A binder for this site on the DUF5675 domain-containing protein from Pseudomonadota faces a mixed chemical problem. Arginines and lysines lie among aromatic rings, prolines, acidic side chains and exposed loop backbone. Burying such a surface strips water from its polar groups, so the binder has to offer them new partners while fitting the nonpolar parts.

The target sequence was: MQLLLKRDFFTTESTTGVLSIDGVFQCFVLEDVDRKLEAGGAKIYGQTAIPRGIYPLTVTYSPRFKKPLPLLSGVKGFDGIRIHCGNSAADTEGCLLVGNARWLNKVGGSRIAYDAIFTKIKAALDRKEAVTLEIK

The starting binder was an antibody Fv: VH: EVQLQESGPSLVKPSQTLSLTCSVTGDSRRAYSVNWIRKFPGNKLEYMGYINYFGDTNYNPSLKSRISITRDTSKNQYYLQLNSVTTEDTATYYCARDTDEVYFAYWGQGTTLTVSS VL: DVLMTQTPLSLPVSLGDQASISCRSSQSLLNKYGEIFLEWYLQKPGQSPKLLIYKVSNRASGVPDRFSGSGSGTDFTLKISRVEAEDLGVYYCFQGTPKSSTFGAGTKLELK

Predicted structure:
Amino acid sequence: MQLLLKRDFFTTESTTGVLSIDGVFQCFVLEDVDRKLEAGGAKIYGQTAIPRGIYPLTVTYSPRFKKPLPLLSGVKGFDGIRIHCGNSAADTEGCLLVGNARWLNKVGGSRIAYDAIFTKIKAALDRKEAVTLEIK
Amino acid sequence: EVQLQESGPSLVKPSQTLSLTCSVTGDSRRAYSVNWIRKFPGNKLEYMGYINYFGDTNYNPSLKSRISITRDTSKNQYYLQLNSVTTEDTATYYCARDTDEVYFAYWGQGTTLTVSS
Amino acid sequence: DVLMTQTPLSLPVSLGDQASISCRSSQSLLNKYGEIFLEWYLQKPGQSPKLLIYKVSNRASGVPDRFSGSGSGTDFTLKISRVEAEDLGVYYCFQGTPKSSTFGAGTKLELK
Repeated sequence: MQLLLKRDFFTTESTTGVLSIDGVFQCFVLEDVDRKLEAGGAKIYGQTAIPRGIYPLTVTYSPRFKKPLPLLSGVKGFDGIRIHCGNSAADTEGCLLVGNARWLNKVGGSRIAYDAIFTKIKAALDRKEAVTLEIK
Repeated sequence: EVQLQESGPSLVKPSQTLSLTCSVTGDSRRAYSVNWIRKFPGNKLEYMGYINYFGDTNYNPSLKSRISITRDTSKNQYYLQLNSVTTEDTATYYCARDTDEVYFAYWGQGTTLTVSS
Repeated sequence: DVLMTQTPLSLPVSLGDQASISCRSSQSLLNKYGEIFLEWYLQKPGQSPKLLIYKVSNRASGVPDRFSGSGSGTDFTLKISRVEAEDLGVYYCFQGTPKSSTFGAGTKLELK
């Protein structure tokens, strides 16, 4: 299973993009500001989107959220980067917030979008299928 | 740096309601849960419950009929209420914050409550 | 409810001794994602508890390498290779599962 996040709207407050699974549209994603860390940009703590790249996904339990969530592995300069629900980049510190609708600096329908993508990721991992997320 | 500070009364009479506040300050922009823990005389620790980033709560079953955890995110304040206290509720009360892999990464200094007539 | 049995309850030592503290859970702590949330805390006199070890064997930031955690399933151990004066206090194990979060009774590490 291959997830692709294409970042396509950039503001001084956030980044939004389109997520597809195996080439089929899934949802929108809200992140912190893209500071091009992979190209030598400077991180601002708690306000910077993760570097572009390819990241393996697992599902693990989080004491912070008190539930299992998708986890990105190998994110340089970050720990605990997850896909979860939420509407604002202010509290994410690099996490990926999913939604079925987007507008300026926000996503909507986040719980429905999250439940749908979690179900697909969990099912693939339960089948022992590798799951990866590419961010462009 | 993340800091937590408990506040509230040091003495409460039996049958009354205990109300405590946890104030969270410092660099706390990351999503987090706030946990409540108490230490009895004799050094036994008891996990009381949490409120998470989404506002969901979960309580120790032994306390579930008496405990309430709430918050005011605009003030970064978290509240513990324990109803119908007895002398068995005499303890030092802590709030604590997690990280993604750790339950109690940051602790408040604790506040000691005595329940006595 | 998951019970944590911590032994010994009191551990008198001389400085430089190796110390070992055991925790046993009433059921396996392995979750369905292959993880164990077993943590160790130290509370020194007049201080709040501080994290030493998380997820069985990972040292928290700033914790000396003389501290090590190990175990699996139901049996877990904290070891101190050479006890220093700053290590004295009460040690607690903690387990977190979705249904229950519980502490061990504590082990007082004290000078002989």

Both the structures and the verdicts on whether binding rose, fell or held came from computation rather than measurement. H: and L: mark the binder's heavy and light chains, each numbered sequentially, and residues without a prefix belong to the target. Each design was built on and compared with the reference, the best design up to that point.

The first design, H:A31E/H:Y50W/H:D100E, came out ahead in the prediction. In CDR-H1, alanine had touched only F65, whereas glutamate also formed a salt bridge with R64, hydrogen-bonded to H84, T92 and the E93 backbone, and lay against D91 and C95. H:W50 in CDR-H2 rested on K66, as tyrosine had. H:E100 in CDR-H3 kept the salt bridge to R82 and traded a hydrogen bond with S62 for a salt bridge with R64. The richer network around H:E31 was a plausible source of the gain, though no change was isolated. This design became the reference.

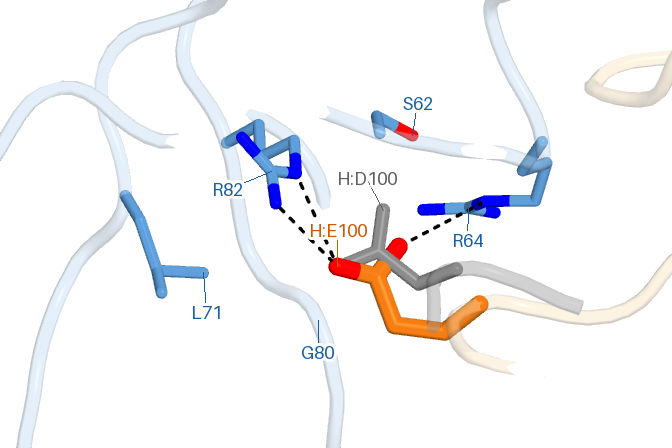
H:D100E near target S62, R64, G80 and R82, with the old side chain gray, the new one orange and target residues blue. Throughout, dashed lines are the polar contacts of just the one model drawn; only those that persist from model to model count as bonds in the text.

H:R29K was expected to make little difference. Like arginine, lysine at this CDR-H1 position hydrogen-bonded to the backbones of G46 and A90 and lay along D91, T92 and E93. Either long, positive side chain apparently suited this acidic stretch. The reference stayed as it was.

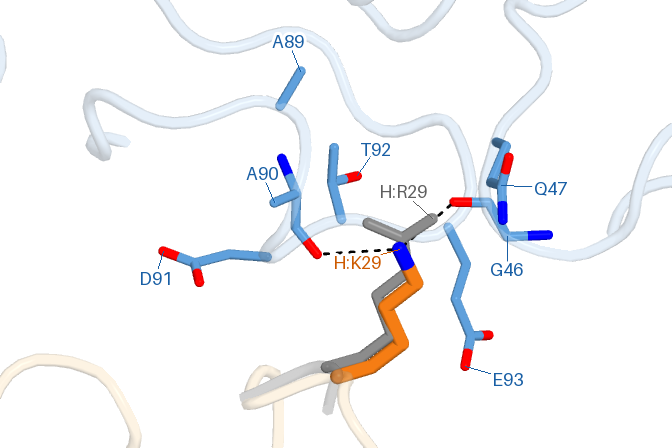
H:R29K beside target G46, A90, D91, T92 and E93.

With H:N35D, the prediction came out about level. A CDR-H1 hydrogen bond to K66 became a salt bridge, but the cost of taking a carboxylate out of water may have cancelled the added attraction. Asparagine was retained.

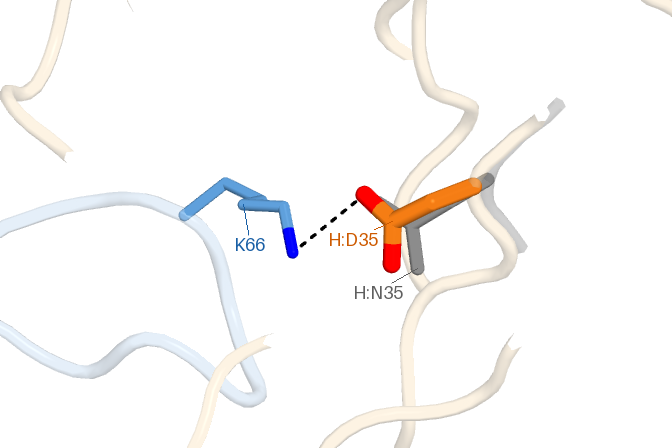
H:N35D with target K66.

H:R30H/H:N35Y/H:Y53N came out far behind in the prediction. The replaced residues had supplied a salt bridge to D91 from H:R30, the hydrogen bond to K66 from H:N35, and a CDR-H2 ring, H:Y53, that covered F65 and H84 and hydrogen-bonded to D91. The new complex could not be modelled reliably, so the loss could not be traced to particular contacts.

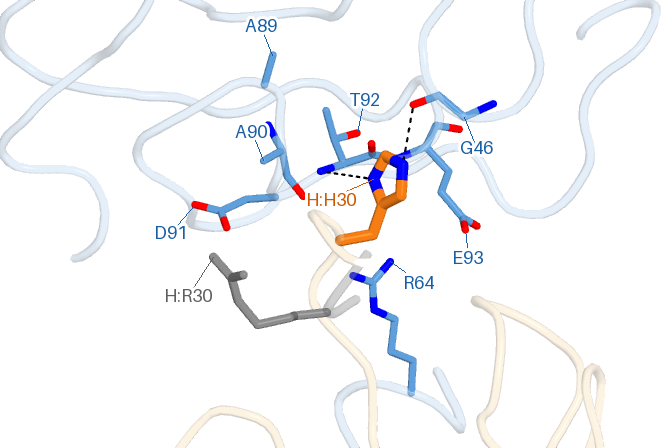
H:R30H near target R64, A90, D91 and E93.

The pair H:E100V/L:N31T was expected to leave binding much the same. Valine gave up the salt bridges to R64 and R82 and leaned on D79 instead, while CDR-L1 lost only a glancing touch on Y61. Those salt bridges evidently contributed less than their appearance suggested. Neither change was kept.

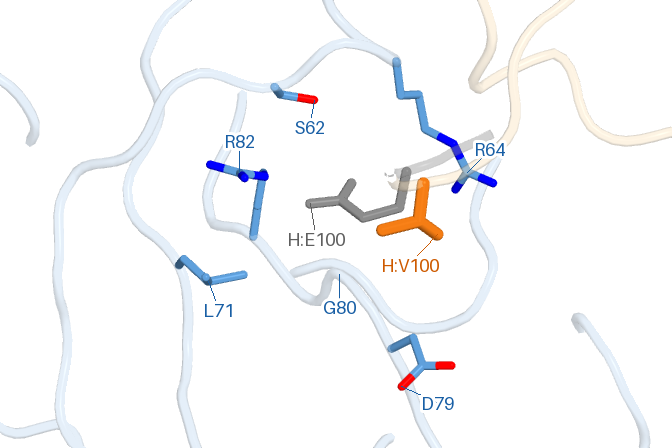
H:E100V among target R64, D79, G80 and R82.

H:S33G/H:W50F was expected to hurt badly. H:S33 in CDR-H1 had bonded to the R64 backbone through both its main chain and its hydroxyl, and had touched K66. Glycine made no lasting contact, while phenylalanine still met K66. Losing the hydroxyl and loosening the loop seemed the likelier cause, although the smaller ring may have contributed.

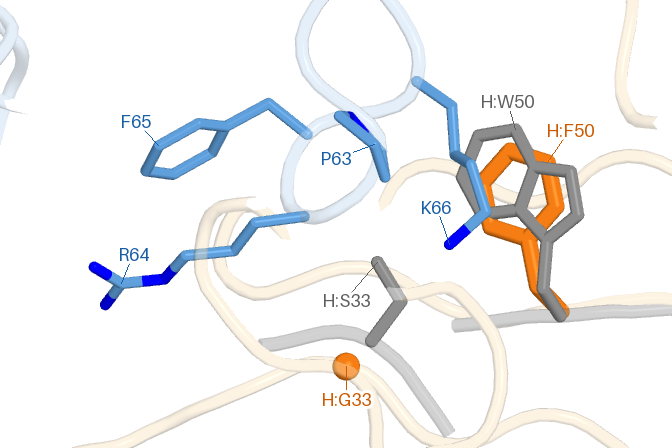
H:S33G/H:W50F beside target P63, R64, F65 and K66.

For H:Y32W/H:W50Y, the prediction came out behind. Either ring at H:32 only grazed R64, either ring at H:50 lay on K66, and H:R29 lost its bond to the G46 backbone. These contacts explained little: extra bulk may have shifted CDR-H1, or tyrosine may have covered the lysine less well.

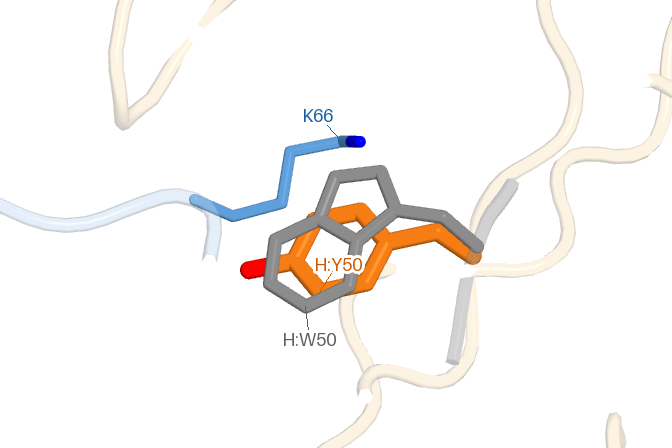
H:W50Y with target K66.

H:D98I/L:Y33W fell far behind in the prediction. Isoleucine in CDR-H3 still touched P63 and R64 but could not replace the salt bridge to K66. Tryptophan in CDR-L1 kept T60, Y61 and P68 but lost V59, and L:E35 let go of the Y61 backbone. Placing hydrocarbon beside the charged tip of K66 was plausibly costly, though the two changes could not be separated.

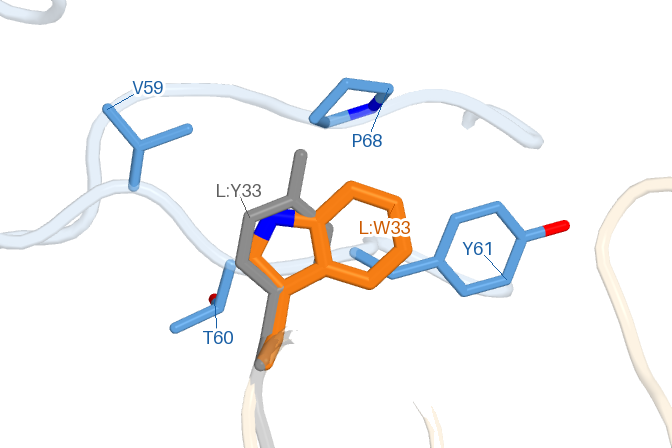
L:Y33W near target V59, T60, Y61 and P68.

A large loss was expected from H:S33R/H:F54N/L:N31I. No dependable binding arrangement emerged, which left only the old contacts to reason from. Arginine put a long cation where a small serine had fitted between R64 and K66, and asparagine removed a CDR-H2 ring that had covered F65, K67, H84 and C85. Either could have been disruptive, while L:N31 had scarcely reached the target.

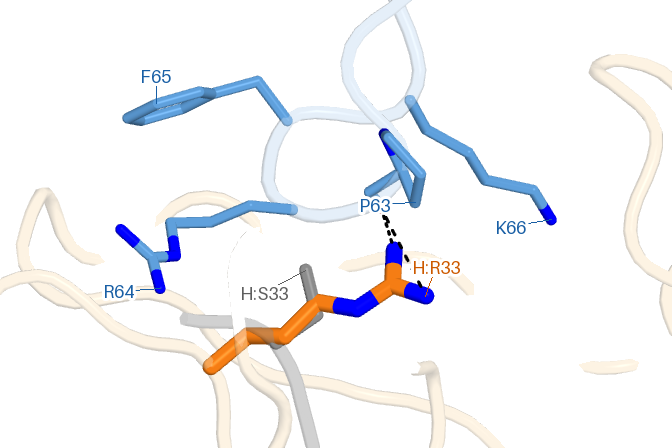
H:S33R near target P63, R64, F65 and K66.

H:Y103A/L:F37W came out far behind in the prediction. The CDR-H3 tyrosine had lain against P63 and K66, and alanine reached neither. Tryptophan in CDR-L1 retained the contacts with Y61 and P63. Aromatic faces pack well on proline, so a gap left at H:103 was a reasonable explanation, though crowding by the tryptophan was also possible.

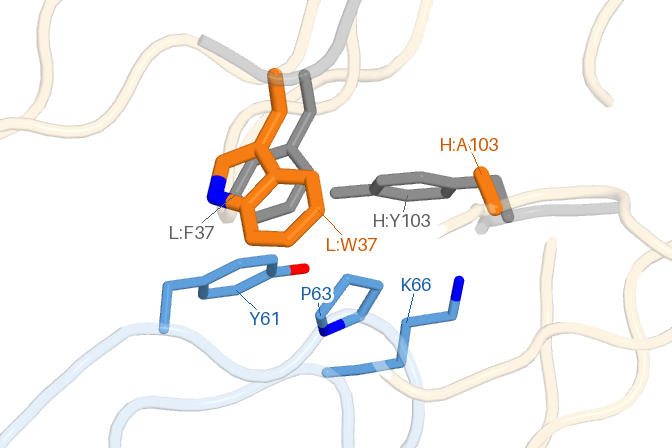
L:F37W/H:Y103A around target Y61, P63 and K66.

H:E100T was expected neither to help nor to hurt appreciably. Threonine touched G80 and made no salt bridges, while H:D98 picked up R64. Together with the valine result, this suggested that H:100 did not need a charge. Glutamate remained in the reference.

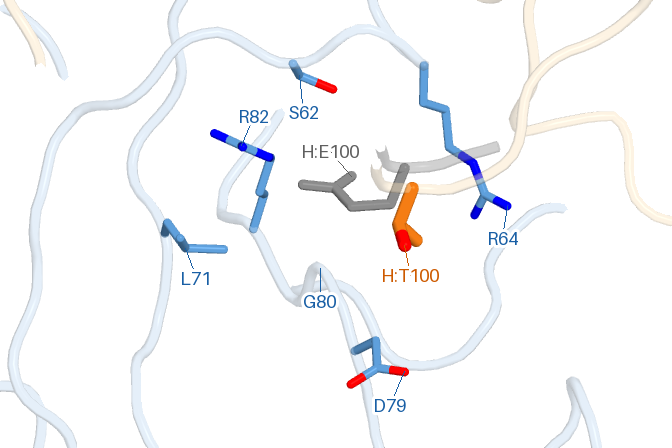
H:E100T among target S62, R64, G80 and R82.

The single change H:Y53A was expected to hurt severely. Alanine lost the packing on F65, H84 and D91 and the hydrogen bond to D91. The effect spread, as H:S33 and H:N52 lost hydrogen bonds to the target backbone and H:F54 left H84. The tyrosine therefore seemed both to fill this patch and to brace its neighbours.

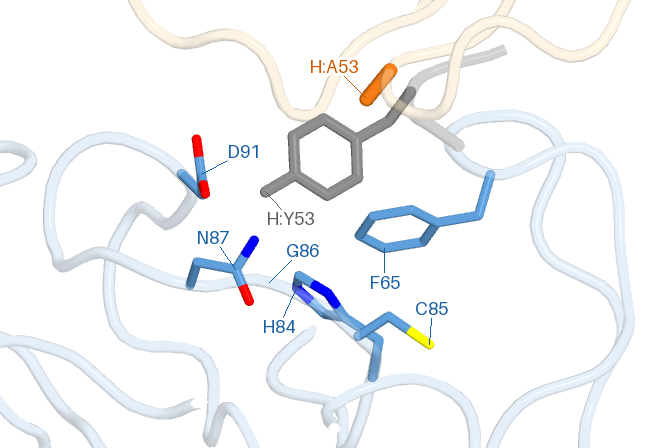
H:Y53A facing target F65, H84 and D91.

H:D27Y/H:Y53W/H:F54Y came out behind in the prediction. Tyrosine at H:27 in CDR-H1 removed a negative charge near E93 but hardly touched it. H:W53 lost H84 and the hydrogen bond to D91, while H:Y54 gained hydrogen bonds to H84 and the C85 backbone but left K67. H:R29 and H:S33 also lost contacts, suggesting that the larger rings fitted less well.

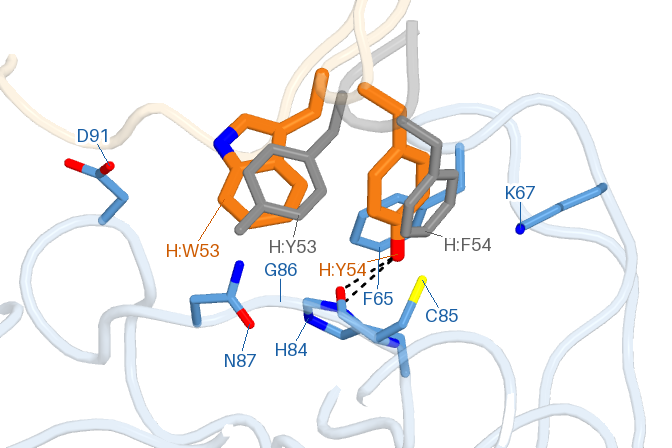
H:F54Y/H:Y53W near target F65, K67, H84, C85 and D91.

H:Y53F/H:F54H was expected to hurt. Phenylalanine preserved the packing of H:53 but lacked the hydroxyl for D91. Histidine bonded to the C85 backbone but lost K67 and H84. As in the previous design, new hydrogen bonding at H:54 apparently failed to repay what was lost, and the reference was unchanged.

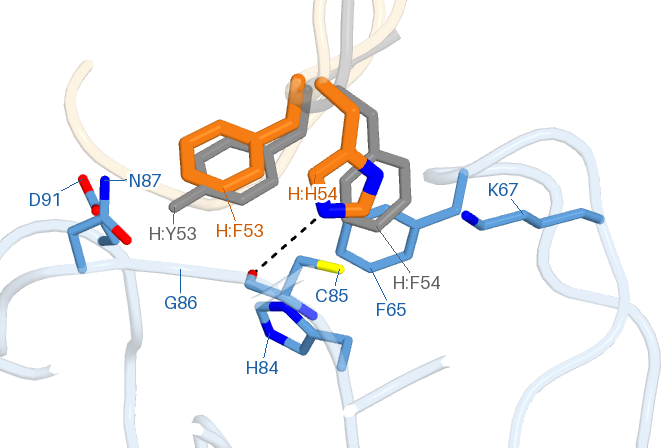
H:Y53F/H:F54H near target F65, K67, H84, C85 and D91.

L:E35Q came out ahead in the prediction. This CDR-L1 residue kept its hydrogen bond to the Y61 backbone and now packed against Y61 as well. A neutral amide is cheaper to bury than a carboxylate, which probably mattered where no salt bridge to the target had been formed. This design became the reference.

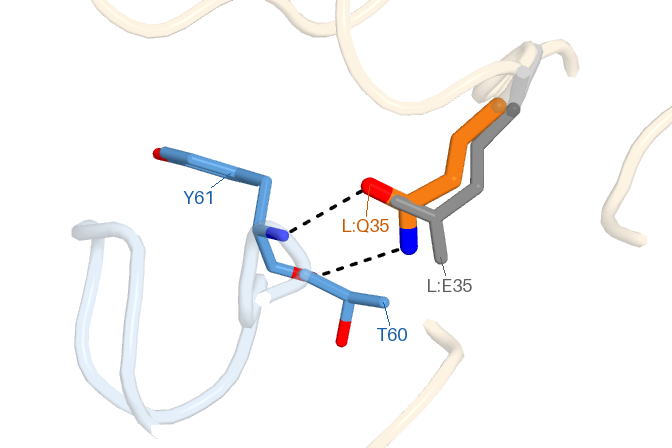
L:E35Q beside target T60 and Y61.

L:Y33V/L:F37L/L:P98L was expected to hurt greatly. Valine kept T60 but lost V59 and P68, leucine at L:37 kept Y61 but lost P63, and leucine at L:98 in CDR-L3 no longer held the proline's contact with Y61. H:Y103 gained contacts with Y61, yet the design was not kept. Hydrophobicity alone seemed a poor substitute for the shapes of the original rings.

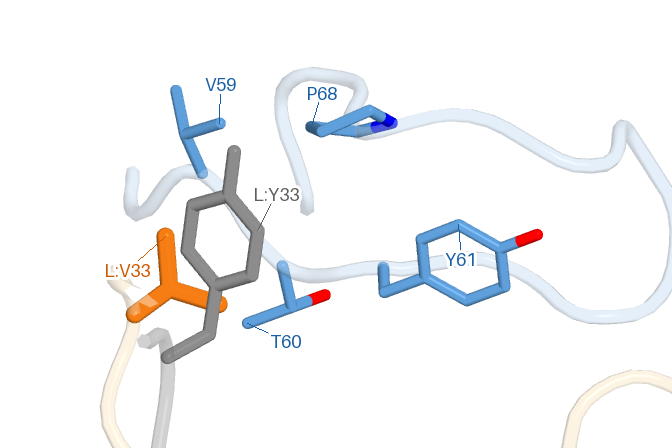
L:Y33V near target V59, T60, Y61 and P68.

With H:R29K/H:D98S, the prediction came out ahead. Lysine preserved the backbone hydrogen bonds to G46, A90 and T92. Serine stayed on P63 and replaced the salt bridge to K66 with a hydrogen bond. Nearby, H:Y32 gained contacts with R64 and E93, while H:E31 lost E93 and C95, and H:Y53 lost F65. Because H:R29K had been neutral on the earlier reference, the gain plausibly came from serine satisfying K66 without burying a charge, although it was never tested alone. Both changes were kept.

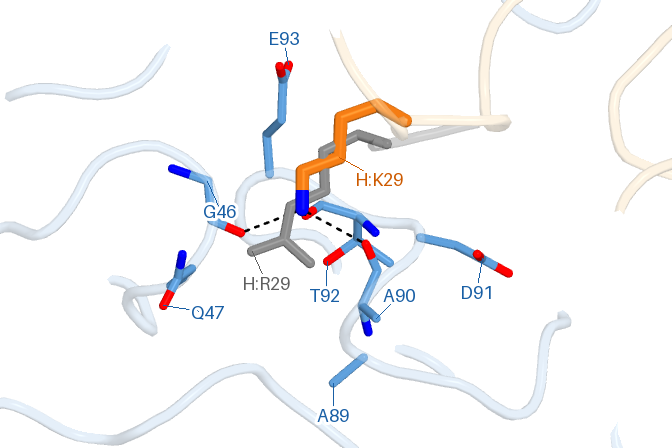
H:R29K beside target G46, A90, D91, T92 and E93.

That design was the best overall. It carried H:R29K/H:A31E/H:Y50W/H:D98S/H:D100E/L:E35Q, had a confidently modelled interface, and came out far ahead of the start in the prediction.

Its sequence was: VH: EVQLQESGPSLVKPSQTLSLTCSVTGDSKREYSVNWIRKFPGNKLEYMGWINYFGDTNYNPSLKSRISITRDTSKNQYYLQLNSVTTEDTATYYCARSTEEVYFAYWGQGTTLTVSS VL: DVLMTQTPLSLPVSLGDQASISCRSSQSLLNKYGQIFLEWYLQKPGQSPKLLIYKVSNRASGVPDRFSGSGSGTDFTLKISRVEAEDLGVYYCFQGTPKSSTFGAGTKLELK

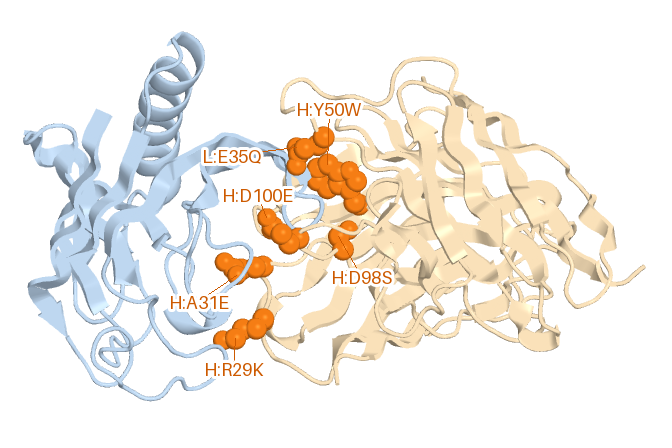
The whole final complex, with the target pale blue, the binder pale orange and side chains that differ from the start shown as orange spheres.

Taken together, the predictions favored a binder that enclosed the target's Y61 to K67 stretch and reached across to H84 and D91. The clearest single requirement was a ring at H:53, preferably tyrosine, whose hydroxyl could meet D91. Combined changes also supported phenylalanine at H:54, tryptophan at H:50, tyrosine at H:103, and L:Y33, L:F37 and L:P98 around Y61 and the target's prolines. The preferred polar groups were a small serine at H:33 for the R64 backbone, glutamate at H:31 for R64 and H84, and a long cation at H:29, with H:R30 left paired to D91.

Charge was not always rewarded. Neutral hydrogen-bonding side chains did as well as acids or better at H:35 and H:98, facing K66, and glutamine was preferred at L:35, while H:100 tolerated acidic, polar and nonpolar residues. The predictions argued against shrinking or enlarging the well-fitted rings, replacing the polar partners of K66 with bulky hydrophobic groups, and assuming that another salt bridge would mean tighter binding.